Designing a minibinder for a mycobacterial monooxygenase

The target is antibiotic biosynthesis monooxygenase from Mycobacterium.

Target sequence: MPVTVLLELKFKPDEVSAARELMGRTLEVTRAFEGNLQTDVLVDEDDEAHWIIYEVWDSVEHDEAYRAFRAGEGKVTQLPPLLAAPPVKTRYVTSDI

Starting binder sequence: QLSDEELIEEIVREMVEPDPEYRRYARSFLEYYMRENPGASEEELRRRLIRFFRFFGFPLRPQ

Backbone model:
């Protein structure tokens, strides 16, 4: 069963250009990762430093395998210094409503 | 009365293991947060650092 993940990122305002470059490279790997069905960057129209990464994974297990990759070999060490706040990750299932 | 720098170093020493990389992440975050939130209490600073570290899976020292 596919799952949707929203990853909220708040960048330091003077780091937005660096964030765009880093996340452009980072999300290429995400989009190619087994089970990634969709990955979009949504930028708050009122705050270019406030993003939602919208992700759809083929299963919970695929999402969890990707997170494990990023916690280990795929760690993005350049990301933490760019952030103004702790990221927030929330996972959802699609309702049949 | 601790300066901002002294408060940051106290929090980092108490909460983050003595790894230069993790301590650099913690300092960078706290420095920025304090600048943007000058009224933030020490309790709020510690809570925000915990959330930041937990997201990345970075180790925290027991209190």
């Amino acid at each position: 069963m596919p799952v949707t993940v929203l990853l909220e990122l708040k960048f330091k305002p003077d780091e937005v250009s660096a964030a765009r470059e880093l996340m452009g490279r980072t999300l290429e790997v995400t989009r190619a990762f087994e089970g990634n069905l969709q990955t979009d960057v949504l930028v708050d129209e009122d705050d270019e430093a406030h993003w939602i990464i919208y992700e759809v994974w083929d299963s919970v297990e695929h999402d969890e395998a990707y997170r494990a990759f990023r916690a280990g070999e795929g760690k993005v060490t350049q990301l933490p210094p760019l952030l103004a706040a702790p990221p927030v990750k929330t996972r959802y299932v699609t309702s049949d409503i | 009365q601790l300066s901002d720098e002294e408060l940051i170093e106290e929090i980092v020493r108490e909460m983050v293991e003595p790894d230069p990389e993790y301590r650099r992440y913690a300092r960078s975050f706290l420095e920025y947060y304090m600048r943007e939130n000058p009224g933030a209490s020490e309790e709020e600073l510690r809570r925000r650092l915990i959330r930041f570290f937990r997201f990345f899976g970075f180790p925290l020292r027991p209190q």

All structures and binding effects described here are computed predictions, and none is an experimental measurement.

In which direction does Y to G at position 22 push binding, given that this tyrosine in the binder's second helix only grazes the target's K75? Downward, by prediction, and the mutant has no reliable placement on the target. Glycine probably destabilizes the helix, which can matter even where little contact is lost.

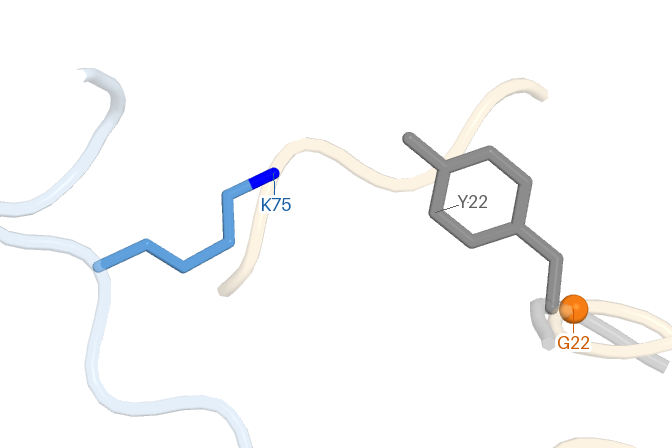
Y to G at position 22 near target K75, with the old side chain gray, the new one orange and target residues blue. Each close-up shows one of several predicted models, with close polar atoms joined by dashes; the discussion ignores those that don't recur across predictions.

Would the binder bind better or worse after F to Y at position 52, a third-helix site resting on the target's P80, L83 and P86? Worse, the prediction says, and the binding arrangement becomes uncertain. The added hydroxyl may be hard to bury in this nonpolar patch.

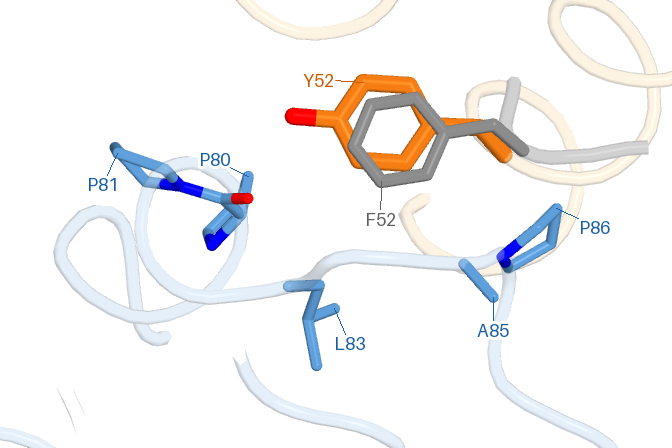
F to Y at position 52, with target P80, L83 and P86.

What is the impact of F to L at position 52, where that same ring rests on the target's P80, L83 and P86? Predicted binding strength is about unchanged, so the starting design remains the running best. Leucine touches only P86, suggesting that a smaller nonpolar side chain suffices here.

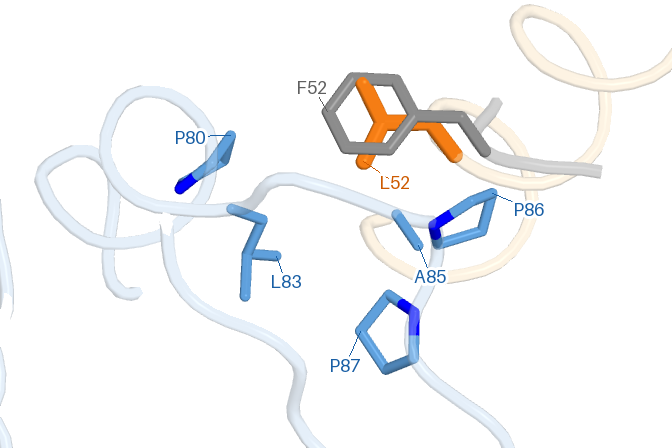
F to L at position 52, with target P80, L83 and P86.

Where does the mutant with R to N at position 48, a third-helix site just brushing the target's P86, stand relative to the running best? Ahead in predicted binding, and the replacement is carried forward. Asparagine settles against P86, perhaps because a short, neutral side chain fits there more easily than a long, charged one.

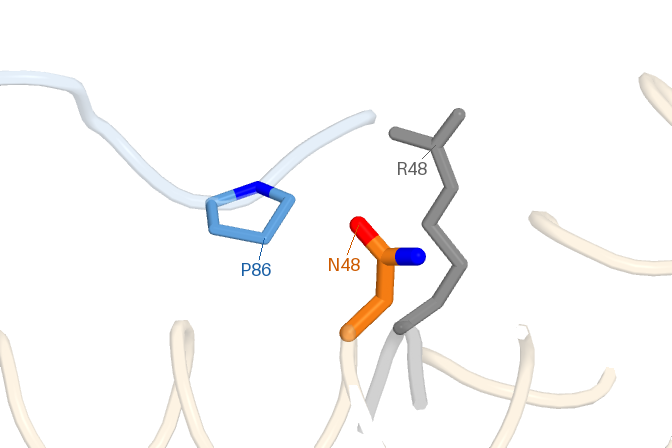
R to N at position 48, beside target P86.

Which way does binding move with F to Y at position 58, a binder loop residue lying against the target's P80? Sharply downward, as modelled, with no dependable pose. The hydroxyl may be poorly accommodated with the binder's other side chains as they now stand.

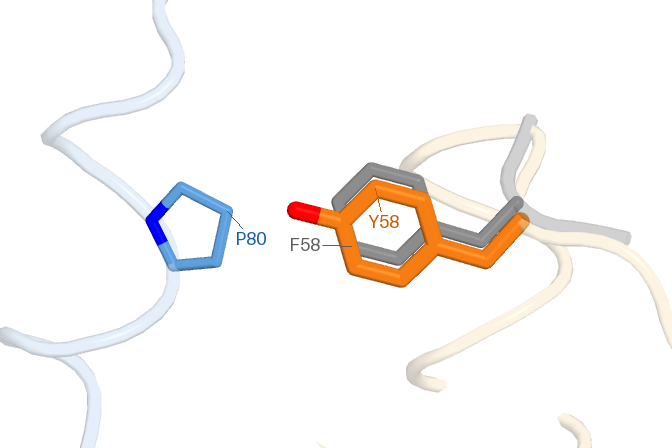
F to Y at position 58, beside target P80.

Is binding better or worse after Y to L at position 25, where the second-helix tyrosine hydrogen-bonds to the backbone of target T77 and leans on P81? Better, by prediction, and this becomes the running best. Leucine covers both P80 and P81. The T77 bond goes, as does one between binder S28 and target K12, so a good nonpolar fit on the prolines seems to outweigh those bonds.

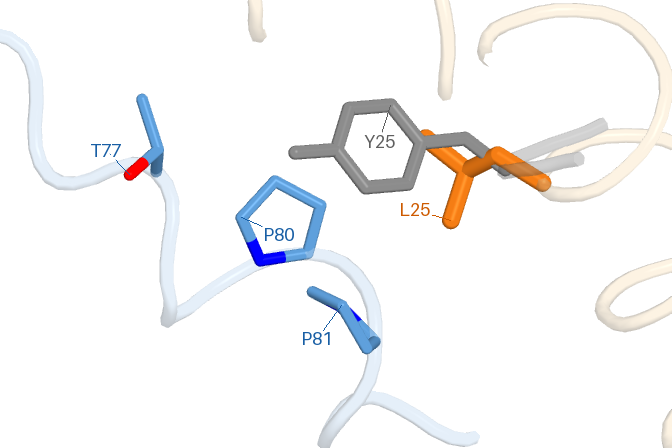
Y to L at position 25, with target T77, P80 and P81.

What happens to binding strength with F to E at position 56, where the third-helix ring nestles among the target's L79, P80, L83 and P87? It is predicted to fall steeply, and no convincing complex emerges. Glutamate would have to shed water to enter this greasy pocket, probably with nothing to offset its charge.

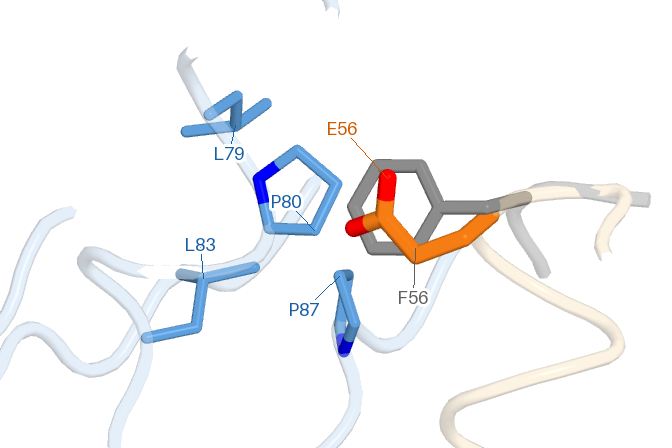
F to E at position 56, overlaid on the earlier design's pose, with target L79, P80, L83 and P87.

Where does R to E at position 51, a third-helix site touching the target's P86, leave the binder? About level with the running best in predicted binding, so arginine stays. Glutamate also touches P86, and binder Y32 picks up target P13. The carbon stem of either side chain may be what meets the proline.

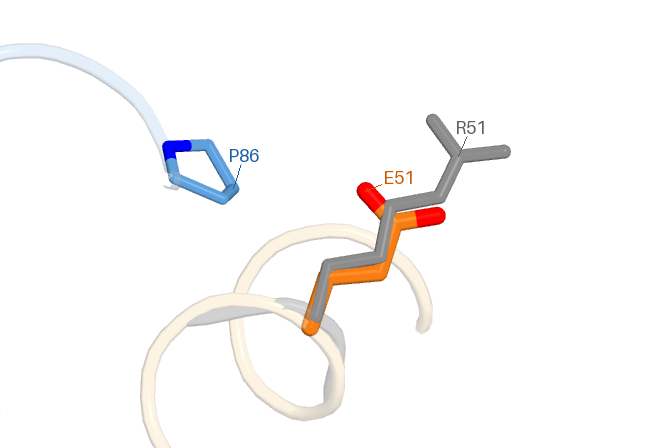
R to E at position 51, beside target P86.

In which direction does F to N at position 58, the loop's contact with target P80, send binding? Far downward, in the computation, and the binder cannot be placed with confidence. A small polar amide is probably a poor substitute for an aromatic face against proline.

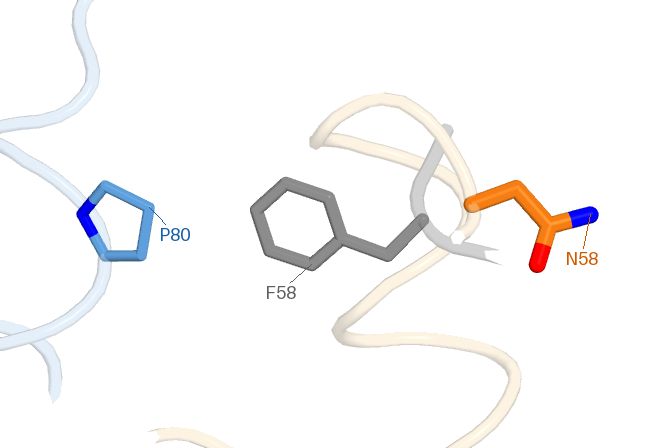
F to N at position 58, beside target P80.

Would the binder bind better or worse after R to H at position 51, where arginine lies on the target's P86? Worse is the prediction. Histidine still meets P86, so the contacts do not explain the loss.

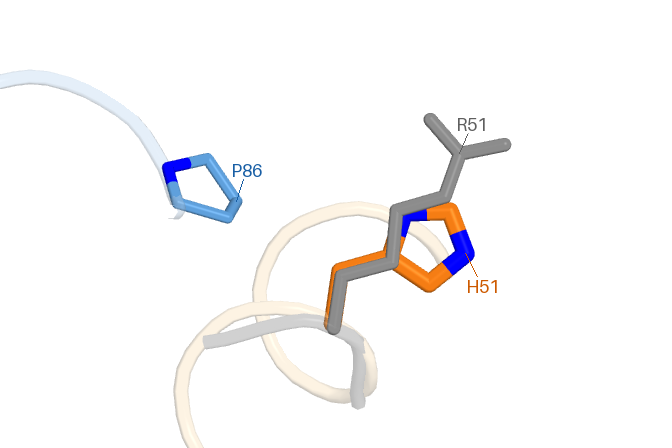
R to H at position 51, beside target P86.

What is the joint impact of L to A at position 25, F to L at position 56 and F to W at position 58? The old residues all touch target P80, with binder L25 also reaching P81 and binder F56 reaching L79, L83 and P87. Predicted binding strength decreases greatly, and the pose is unresolved. Shrinking two side chains while enlarging another may spoil the fit around P80, but no single replacement can be blamed.

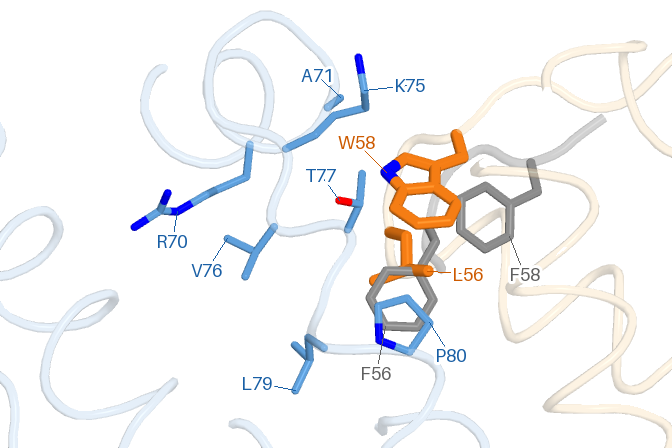
F to L at position 56 and F to W at position 58, with target residues including T77, L79 and P80.

How does the mutant with Y to H at position 32, a second-helix site against the target's K12 and A84, compare with the running best? It comes out ahead in predicted binding and takes its place. Histidine keeps the same partners. Its smaller ring may suit this partly polar spot, though the contacts alone do not account for the gain.

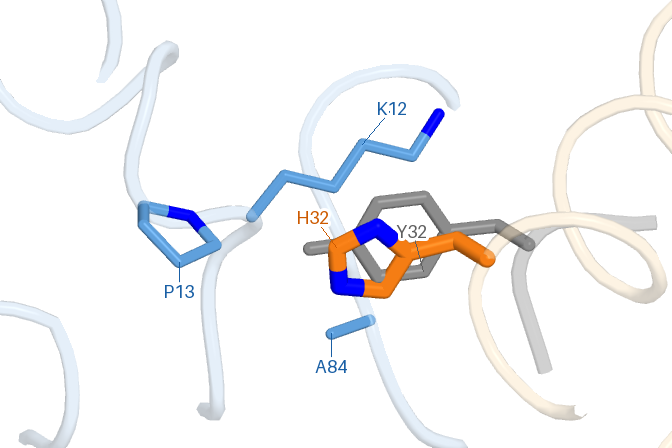
Y to H at position 32, with target K12, P13 and A84.

With binder H32 now in place, which way does R to E at position 51, still a contact of target P86, push binding? Downward, as predicted this time. The pose shifts and glutamate holds no lasting contact with the target. A replacement's effect apparently depends on the rest of the binder.

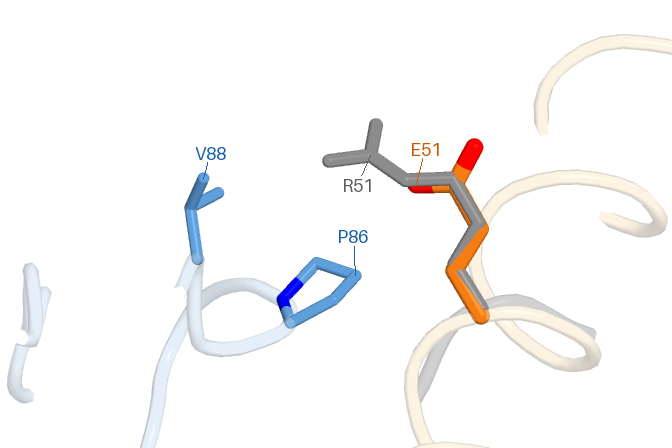
R to E at position 51, with target P86 and V88.

Would the binder do better or worse after F to K at position 55, where the third-helix ring sits on the target's L7 and P87? Neither, as predicted binding is similar, and phenylalanine is kept. The mutant adopts another pose, in which the lysine lies against target K89 and forms hydrogen bonds with it involving each residue's backbone. These may compensate for the lost packing.

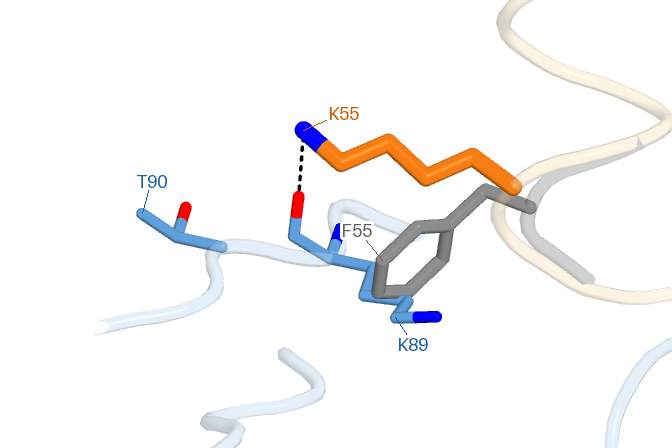
F to K at position 55, with the old binder overlaid on the new pose, near target K89 and T90.

How is binding strength affected by F to H at position 29, a second-helix site spanning the target's A84, A85 and P86? It is expected to drop greatly. Histidine retains A85 and P86 but loses A84, and its polar ring probably matches this nonpolar stretch poorly.

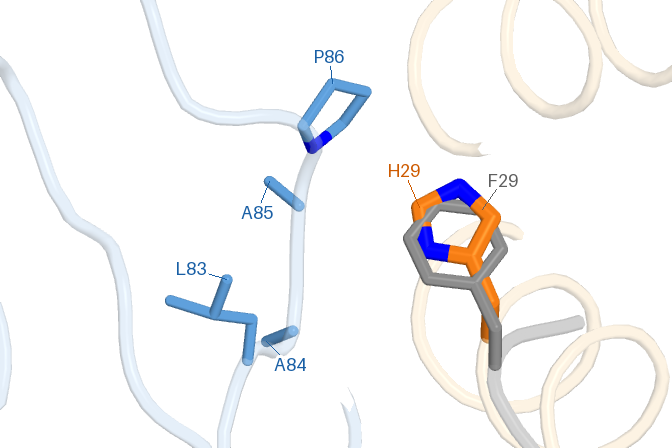
F to H at position 29, with target L83, A84, A85 and P86.

Where does L to F at position 25, which sits over the target's P80 and P81, put the binder? Far behind the running best in predicted binding. Phenylalanine reaches only P81. Like the original tyrosine, it seems to fit the proline pair less well than branched leucine does.

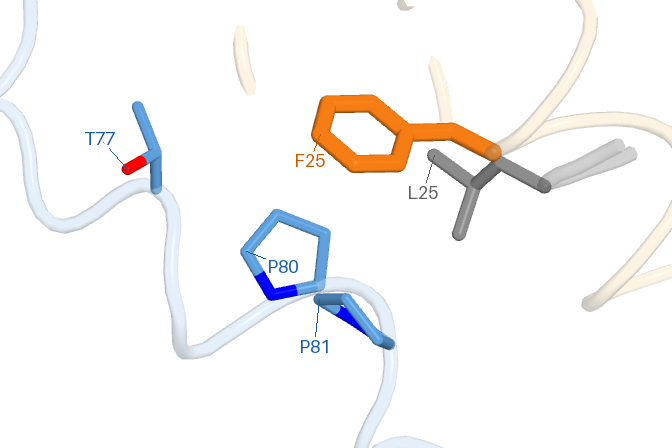
L to F at position 25, with target T77, P80 and P81.

In which direction does binding go with F to A at position 56, in the pocket formed by the target's L79, P80, L83 and P87? Steeply downward, by prediction. Alanine makes no persistent contact and the binder sits differently. Being nonpolar is apparently not enough without the bulk to fill the pocket.

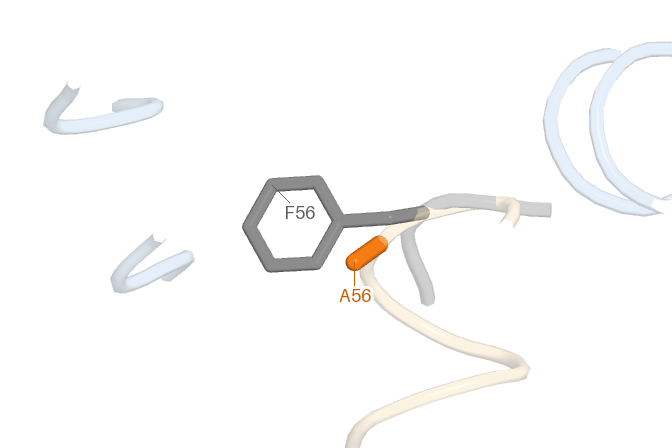
F to A at position 56, with the old binder overlaid on the new pose and no target residue close enough to draw.

Is binding better or worse after H to E at position 32, N to Y at position 48 and F to Y at position 55? On the target, the first site touches K12 and A84, the second P86, and the third L7 and P87. Much worse, as computed, with no trustworthy pose. The new charge, the extra bulk or the added hydroxyl could each contribute, and this mutant cannot separate them.

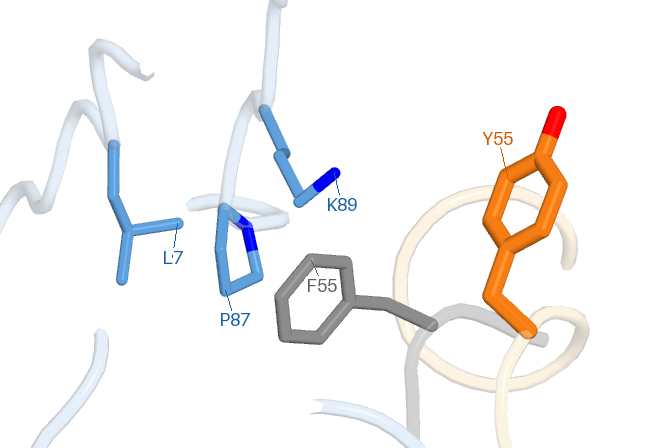
F to Y at position 55, overlaid on the earlier design's pose, with target L7, P87 and K89.

What is the combined impact of M to V at position 15, F to L at position 52 and F to Y at position 58? Binder M15, in the first helix, has no regular target contact, while position 52 meets target P80, L83 and P86, and position 58 meets P80. Predicted binding strength increases, and all three replacements are kept. Valine likewise lacks a regular contact, leucine touches P86 and tyrosine rests on P80. Tried singly in earlier designs, the leucine is about neutral and the tyrosine very unfavorable. The smaller leucine might make room for the tyrosine, but the contacts do not establish this, and no one replacement earns the credit.

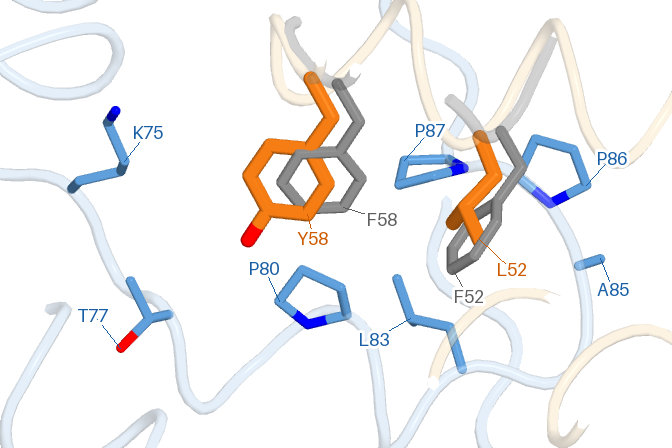
F to L at position 52 and F to Y at position 58, with target residues including P80, L83 and P86.

This mutant is the best design overall, with a confidently modelled interface and far better predicted binding than the start. Its sequence is: QLSDEELIEEIVREVVEPDPEYRRLARSFLEHYMRENPGASEEELRRNLIRLFRFFGYPLRPQ

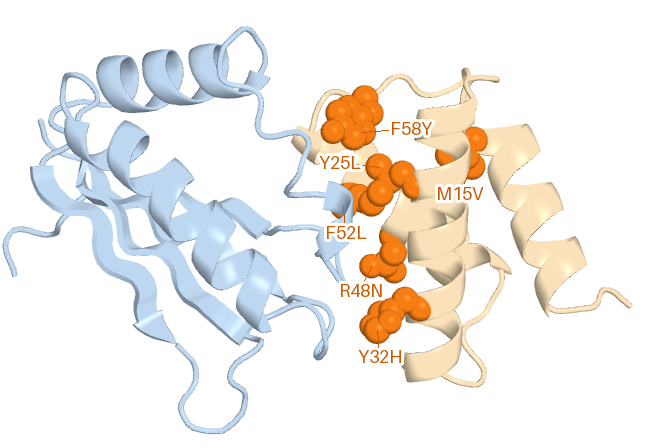
The whole final complex, with the target pale blue, the binder pale orange and side chains that differ from the start as orange spheres.

The predictions favor a largely nonpolar binder face covering the target's proline-rich stretch from L79 to P87. At its heart, binder F56 fills the pocket of L79, P80, L83 and P87, binder F29 lies on A84 and A85, and binder L25 fits over P80 and P81. Position 58 favors an aromatic ring on target P80, with tyrosine succeeding only in the design that also carries V15 and L52. Position 52 accepts leucine or phenylalanine, and binder F55 covers target L7 and P87, although lysine does about as well in another pose.

Around this core, the predictions favor polar binder residues: H32 by target K12 and A84, and N48 and R51 on target P86. Binder S28 again hydrogen-bonds to target K12 in the final design. The predictions argue against glutamate or alanine at 56, histidine at 29 or 51, asparagine at 58, tyrosine at 52, an aromatic ring at 25, glycine at 22 and, once H32 is present, glutamate at 51.